Engineer: A histidine sits between glutamates at this site on our target, a bacterial HNH endonuclease.

The target sequence is: MTTNYTNTFIAVAPDCPVVVAEAPPVTATPTVAALQFELISEHPYEMTSDEILFAVHAIRNSISEAERAVGWERFFAKDQACLRASPLGKRYGWGTHHDADGRVALHGIGTPEYDRLAYRTDITHKAAMRSSRA

The starting nanobody, numbered sequentially, is: EVQLQASGGGLVQAGGSLRLSCAASGSISSFISMAWYRQSPGKERELVAKSIVGFTRYADSVKGRFTISNDAAKNTVDLQMNSLKPEDTAVYYCNAKRILRAGGQYVLEEVWGQGTQVTVSS

Modelled complex:
Amino acid sequence: MTTNYTNTFIAVAPDCPVVVAEAPPVTATPTVAALQFELISEHPYEMTSDEILFAVHAIRNSISEAERAVGWERFFAKDQACLRASPLGKRYGWGTHHDADGRVALHGIGTPEYDRLAYRTDITHKAAMRSSRA
Amino acid sequence: EVQLQASGGGLVQAGGSLRLSCAASGSISSFISMAWYRQSPGKERELVAKSIVGFTRYADSVKGRFTISNDAAKNTVDLQMNSLKPEDTAVYYCNAKRILRAGGQYVLEEVWGQGTQVTVSS
């Protein structure tokens, strides 16, 4: 299975509570969203969605380099939630742009670049999943 | 605080091979990304190879000739350089990034090693 998108902008959720994007909160154990944020913001357009999701899984589960190929196969043998399900877009105000190679960058609400991507007509548009049903 | 030390540079004839090593003072497993950059005189430093949690990326000019890898036993990040060309002549630098927890916040630490000279004669 794959979680990758290409030529796609995933806007924040319709019920996203912030008007300016903010970093996920820091906790004693790094959350999935916090690790996604650090990986993507430090490596814009360098990783696909599948790579980001597995990297977070590997970090959180201390998967060694020797185990990563088997770990990848096991991880994607199950359905995995894509970035539409991430708190980055649901709660913290981060859109994701997936380029032609499927590589991801974050763009925060309240910035001109977010707005340019949101108004592009030559790419697919999706939204992050709602946190609750209205 | 982590320190990086690059080694393995030298003079080699075109078509030859070299292996660069970047030794870390802390465990390399603590880094989310490790990279090799190079700089020729009068030019900006450019990415050669990067490993982001084991996912590798290469500059187009080195793709198929260079390989970045970890050596956990030696605690190094290595760059195997094959089929070397005069254009590969440069000072090579290693770089690493890790996430630290400081004062209840995540802080990204970026560390650079000192350079090692690679000279490829025609």

How do they meet?

Analyst: The binder's CDR2 covers that histidine, His43, and the helical surface near the target's Glu51 and Trp72. CDR3 reaches from the target's Glu42 to its loop around Val26. Nothing here is measured: the structures are predicted, and every outcome reflects a model's assessment of the interface.

Engineer: What does I52Q+G104A+Y106K do?

Analyst: The calculation strongly disfavors it and finds no reliable pose. In the starting binder, Ile52 rests against the target's His43, Glu46 and Met47, and Tyr106 against its Val26, Pro30 and Ala34, while Gly104 only grazes Val26. Polar replacements may suit these largely nonpolar contacts poorly.

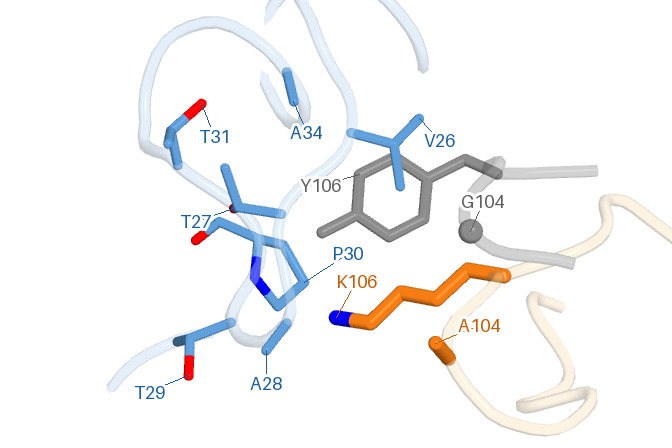
Y106K and G104A overlaid on the earlier pose near target Val26 and Pro30, with old side chains gray, new ones orange and target residues blue. Throughout, dashed lines are the polar contacts of just the one model drawn; the text counts only contacts that most of the models share.

Engineer: And F55Y+R101W+Y106W?

Analyst: Also strongly disfavored, with no dependable pose. The binder's Phe55 normally lies against the target's Glu51, Phe54 and Trp72, where an added hydroxyl might fit badly. Both tryptophans bring bulky rings near the Val26 loop, so the cause is unresolved.

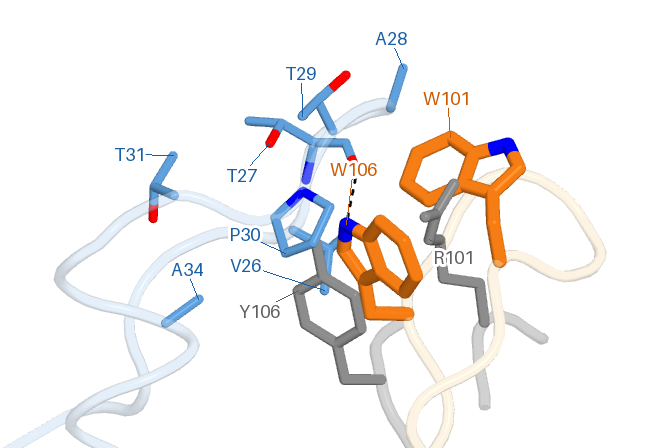
Y106W and R101W beside target Val26 to Pro30.

Engineer: How does I32L+K97R+Q105L fare?

Analyst: It is strongly favored and becomes the current lead. Binder residue 32, in CDR1, moves from the target's Leu39 to Glu38, Glu42 and His43. Arg97 trades lysine's salt bridge with target Glu42 for a hydrogen bond to its backbone, and Leu105 still only brushes Val26. The binder's Ser33 now reaches His43, so better seating there may help, though no substitution can be singled out.

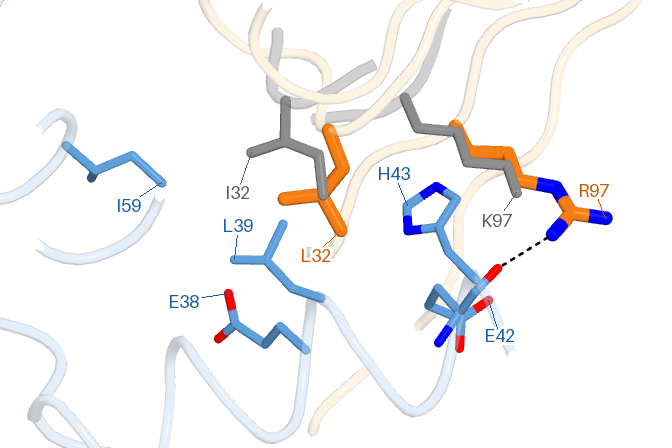
I32L and K97R with target Glu38, Leu39, Glu42 and His43.

Engineer: What about S33T+R98F+L108I?

Analyst: The calculation favors it, making it the current lead. The binder's Thr33 keeps serine's hydrogen bond to target His43, Ile108 shifts from Glu42 to Glu38, and residue 98 has no lasting contact either way. As the pose moves, the binder's Lys50 gains a hydrogen bond to His43 and Arg97 a salt bridge to Glu38, which may explain the gain.

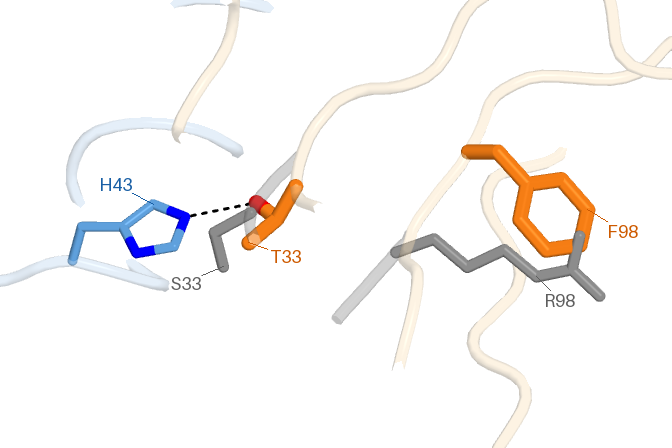
S33T and R98F, shown with target His43.

Engineer: Does K50R+I52V+Y106A change things?

Analyst: It is disfavored. The binder's Arg50 preserves lysine's bonds to target His43 and Glu46, but the shorter Val52 loses His43, and Thr33's hydrogen bond goes too. Ala106 keeps the backbone hydrogen bond to target Thr27 while giving up packing on Val26 and Thr27. Smaller side chains seem to leave both patches underfilled.

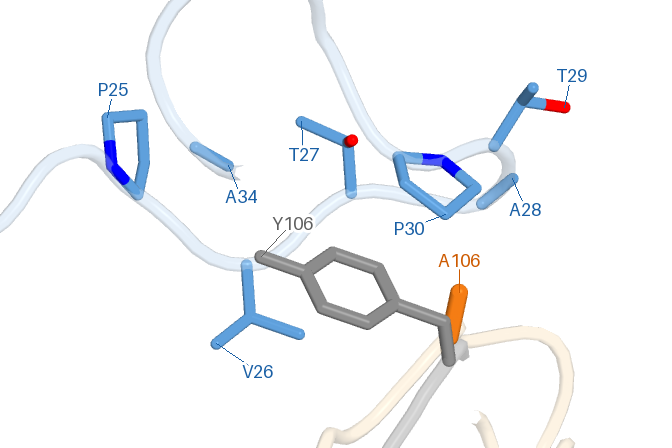
Y106A beside target Val26, Thr27, Thr29 and Pro30.

Engineer: And G104N+L105D+Y106H?

Analyst: This mutant is disfavored too. Along the target's loop, the binder's Asp105 loses leucine's contact with Thr27, and His106 packs only against Pro30, although its backbone bond survives. Residue 104 remains marginal. The loop probably prefers more hydrophobic cover.

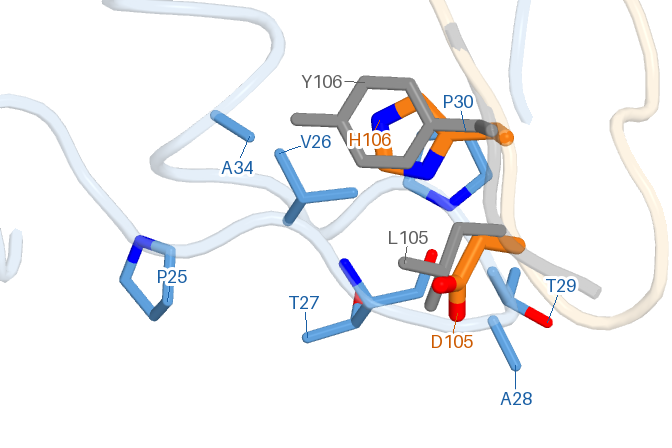
Y106H and L105D along target Val26 to Pro30.

Engineer: Where does S30G+T33I+R97S land?

Analyst: The calculation strongly disfavors it. The binder's Ile33 touches target Leu39 and His43 but has no hydroxyl for hydrogen bonding. Ser97 forfeits the salt bridges to Glu38 and Glu42, and the binder's Glu110 now sits near Glu42, possibly repelling it. Gly30 loses only a faint touch on target Ile59.

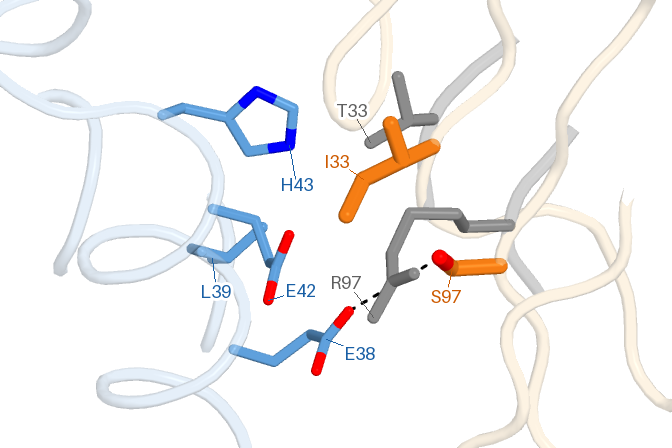
T33I and R97S facing target Glu38, Leu39, Glu42 and His43.

Engineer: What happens with T33H+F55G+R97A+Y106F?

Analyst: Strongly disfavored, and no pose can be trusted. The binder gives up Thr33's hydroxyl at target His43, Phe55's ring at Trp72, Arg97's charge at the glutamates and Tyr106's hydroxyl. Even the conservative Y106F cannot be judged in that company.

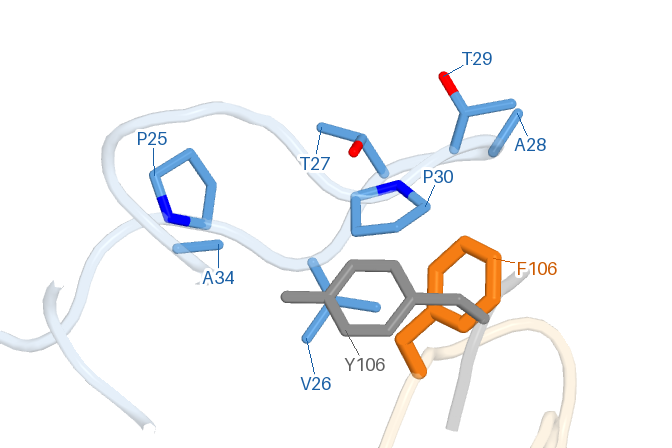
Y106F overlaid on the earlier pose near target Val26 to Pro30.

Engineer: How about T33V+G54L+R97V?

Analyst: The calculation is indifferent, so the current lead stays. The binder's Val33 hardly reaches target His43, and Val97 loses the salt bridges. However, Leu54 packs against the target's Ile63, Glu65 and Arg68 and forms a backbone hydrogen bond with Arg68, which glycine only skimmed. That may offset the losses, and Thr33 and Arg97 evidently are not indispensable.

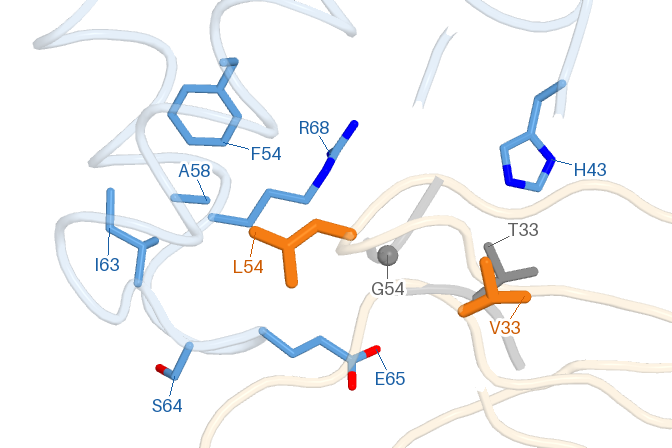
G54L and T33V with target His43, Ile63, Glu65 and Arg68.

Engineer: And F55A+R57Y+G104R?

Analyst: It is heavily disfavored. The binder's Ala55 leaves the patch formed by target Met47, Glu51, Phe54, Ala55 and Trp72. Tyr57 loses arginine's salt bridge to Glu51 and hydrogen bond to the Glu46 backbone. Residue 104 still only grazes target Ala28, so the CDR2 losses are the likelier cause.

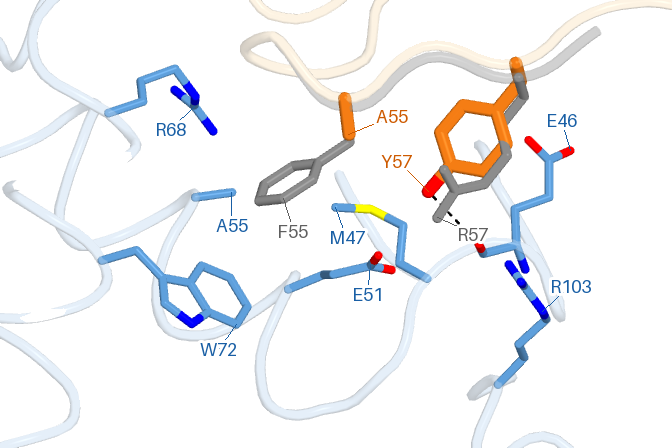
F55A and R57Y near target Glu46, Met47, Glu51 and Trp72.

Engineer: What of L32V+V53S+F55Y+I108G?

Analyst: The calculation strongly disfavors it, without settling on a pose. In the current lead, Leu32 and Ile108 lean on target Glu38, and Val53 on target Ala55 and Ile59. Trimming them plausibly removes too much nonpolar surface, and the effect of the binder's Tyr55 again cannot be separated.

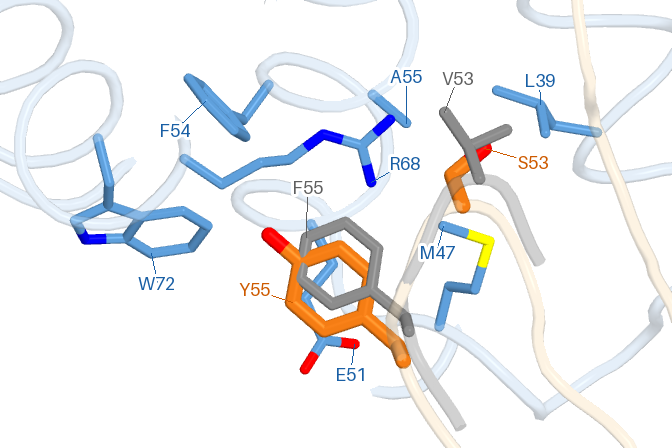
F55Y and V53S near target Phe54, Ala55, Arg68 and Trp72.

Engineer: How does S29E+S30A+L100G+E110D do?

Analyst: It is favored and takes over as the current lead. The contacts do not explain why: binder residues 29, 100 and 110 make no lasting contact before or after, and residue 30 still just brushes target Ile59. An effect on loop shape is possible.

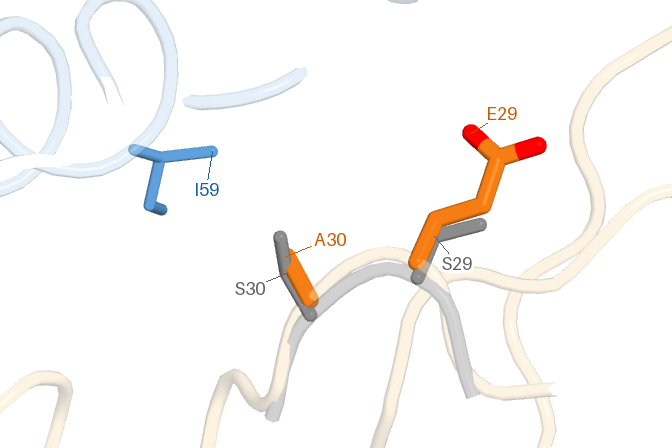
S30A and S29E, shown with target Ile59.

Engineer: And A30W+V53D+R57Y?

Analyst: Strongly disfavored, despite new contacts. The binder's Trp30 packs against target Ile59, and Asp53 gains a salt bridge to Arg68. But that carboxylate also lies against the nonpolar Ala55 and Ile59, probably at a cost in lost hydration. The binder's Tyr57 keeps only a hydrogen bond to target Glu51 in place of the salt bridge.

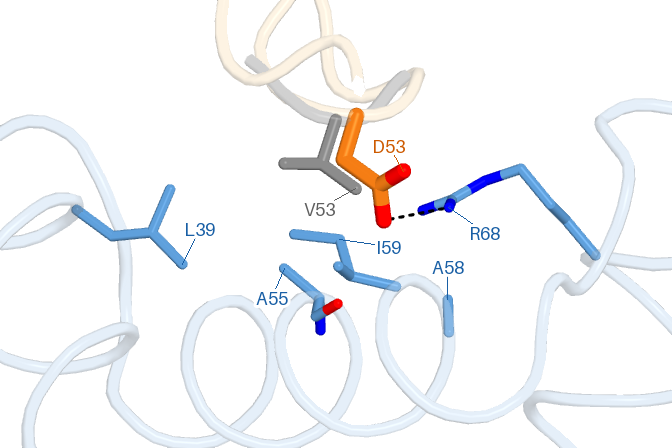
V53D among target Ala55, Ile59 and Arg68.

Engineer: What does R97T+R101H+Y106K give?

Analyst: Another strongly disfavored mutant. The binder's Thr97 loses both glutamate partners, and His101 drops the hydrogen bond to target Ala28's backbone. Lys106 moves its backbone bond from Thr27 to Ala28 and packs only on Thr29, while Leu105 leaves the loop. CDR3 appears to loosen at both patches.

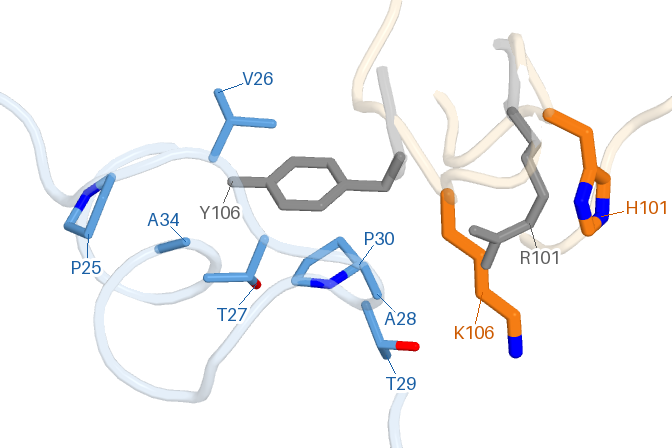
Y106K and R101H beside target Val26 to Pro30.

Engineer: And E29D+A30S+L32I?

Analyst: The calculation sees little difference, and the current lead stands. The binder's Ile32 meets target Glu38 as leucine does, and residues 29 and 30 stay peripheral. The earlier gain that included I32L may therefore owe more to its companion substitutions.

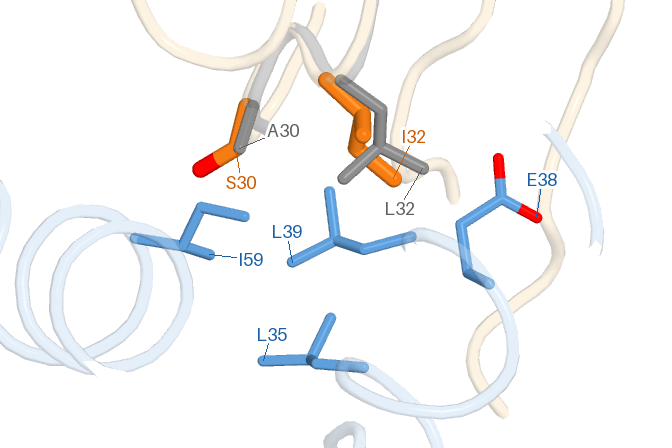
L32I and A30S with target Glu38 and Ile59.

Engineer: What about K50R+G54P+F55T?

Analyst: It is strongly disfavored by the calculation. The binder's Thr55 retains only target Glu51, and Pro54 takes over contact with target Phe54, Ala55 and Trp72, apparently an inadequate stand-in for the aromatic ring. Arg50 keeps the Glu46 salt bridge, but neither it nor Thr33 now hydrogen-bonds to His43.

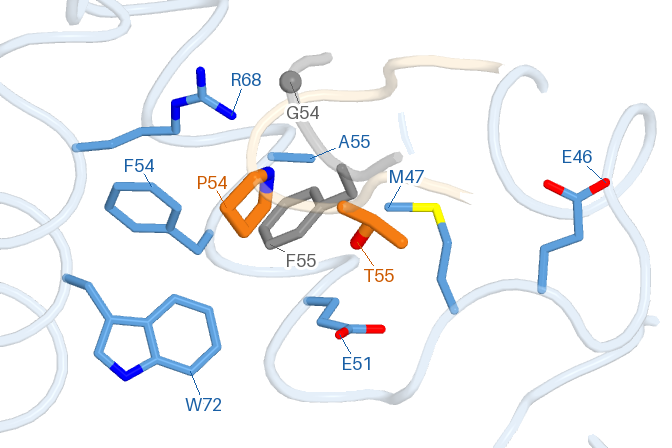
F55T and G54P near target Glu51, Phe54, Ala55 and Trp72.

Engineer: Which design is best overall?

Analyst: The one combining I32L+K97R+Q105L, S33T+R98F+L108I and S29E+S30A+L100G+E110D. It is strongly favored over the start, with a confidently predicted interface.

Its sequence is: EVQLQASGGGLVQAGGSLRLSCAASGSIEAFLTMAWYRQSPGKERELVAKSIVGFTRYADSVKGRFTISNDAAKNTVDLQMNSLKPEDTAVYYCNARFIGRAGGLYVIEDVWGQGTQVTVSS

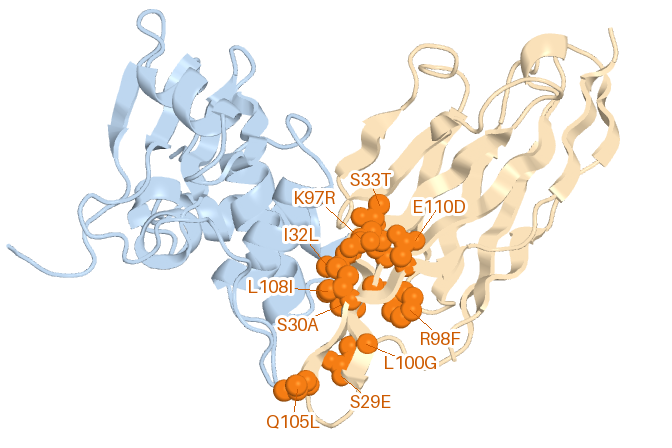
The final complex, with the target pale blue, the binder pale orange and side chains that differ from the start as orange spheres.

Engineer: So what does this target want?

Analyst: In CDR2, the predictions favor the aromatic Phe55 against the target's Phe54 and Trp72, with hydrophobic Ile52 on Met47 and Val53 on Ile59. They favor positive side chains facing the target's glutamates: Lys50 at Glu46, Arg57 at Glu51, and Arg97 at Glu38 and Glu42. The binder's Thr33 and Lys50 supply hydrogen bonds to His43, while Leu105 and Tyr106 cover the Val26 loop.

Every mutant replacing the binder's Phe55, Tyr106 or Arg57 is disfavored, though always alongside other substitutions. The predictions argue against shrinking the packing residues, putting charge on nonpolar patches, or dropping salt bridges without compensating contact, such as Leu54 may provide.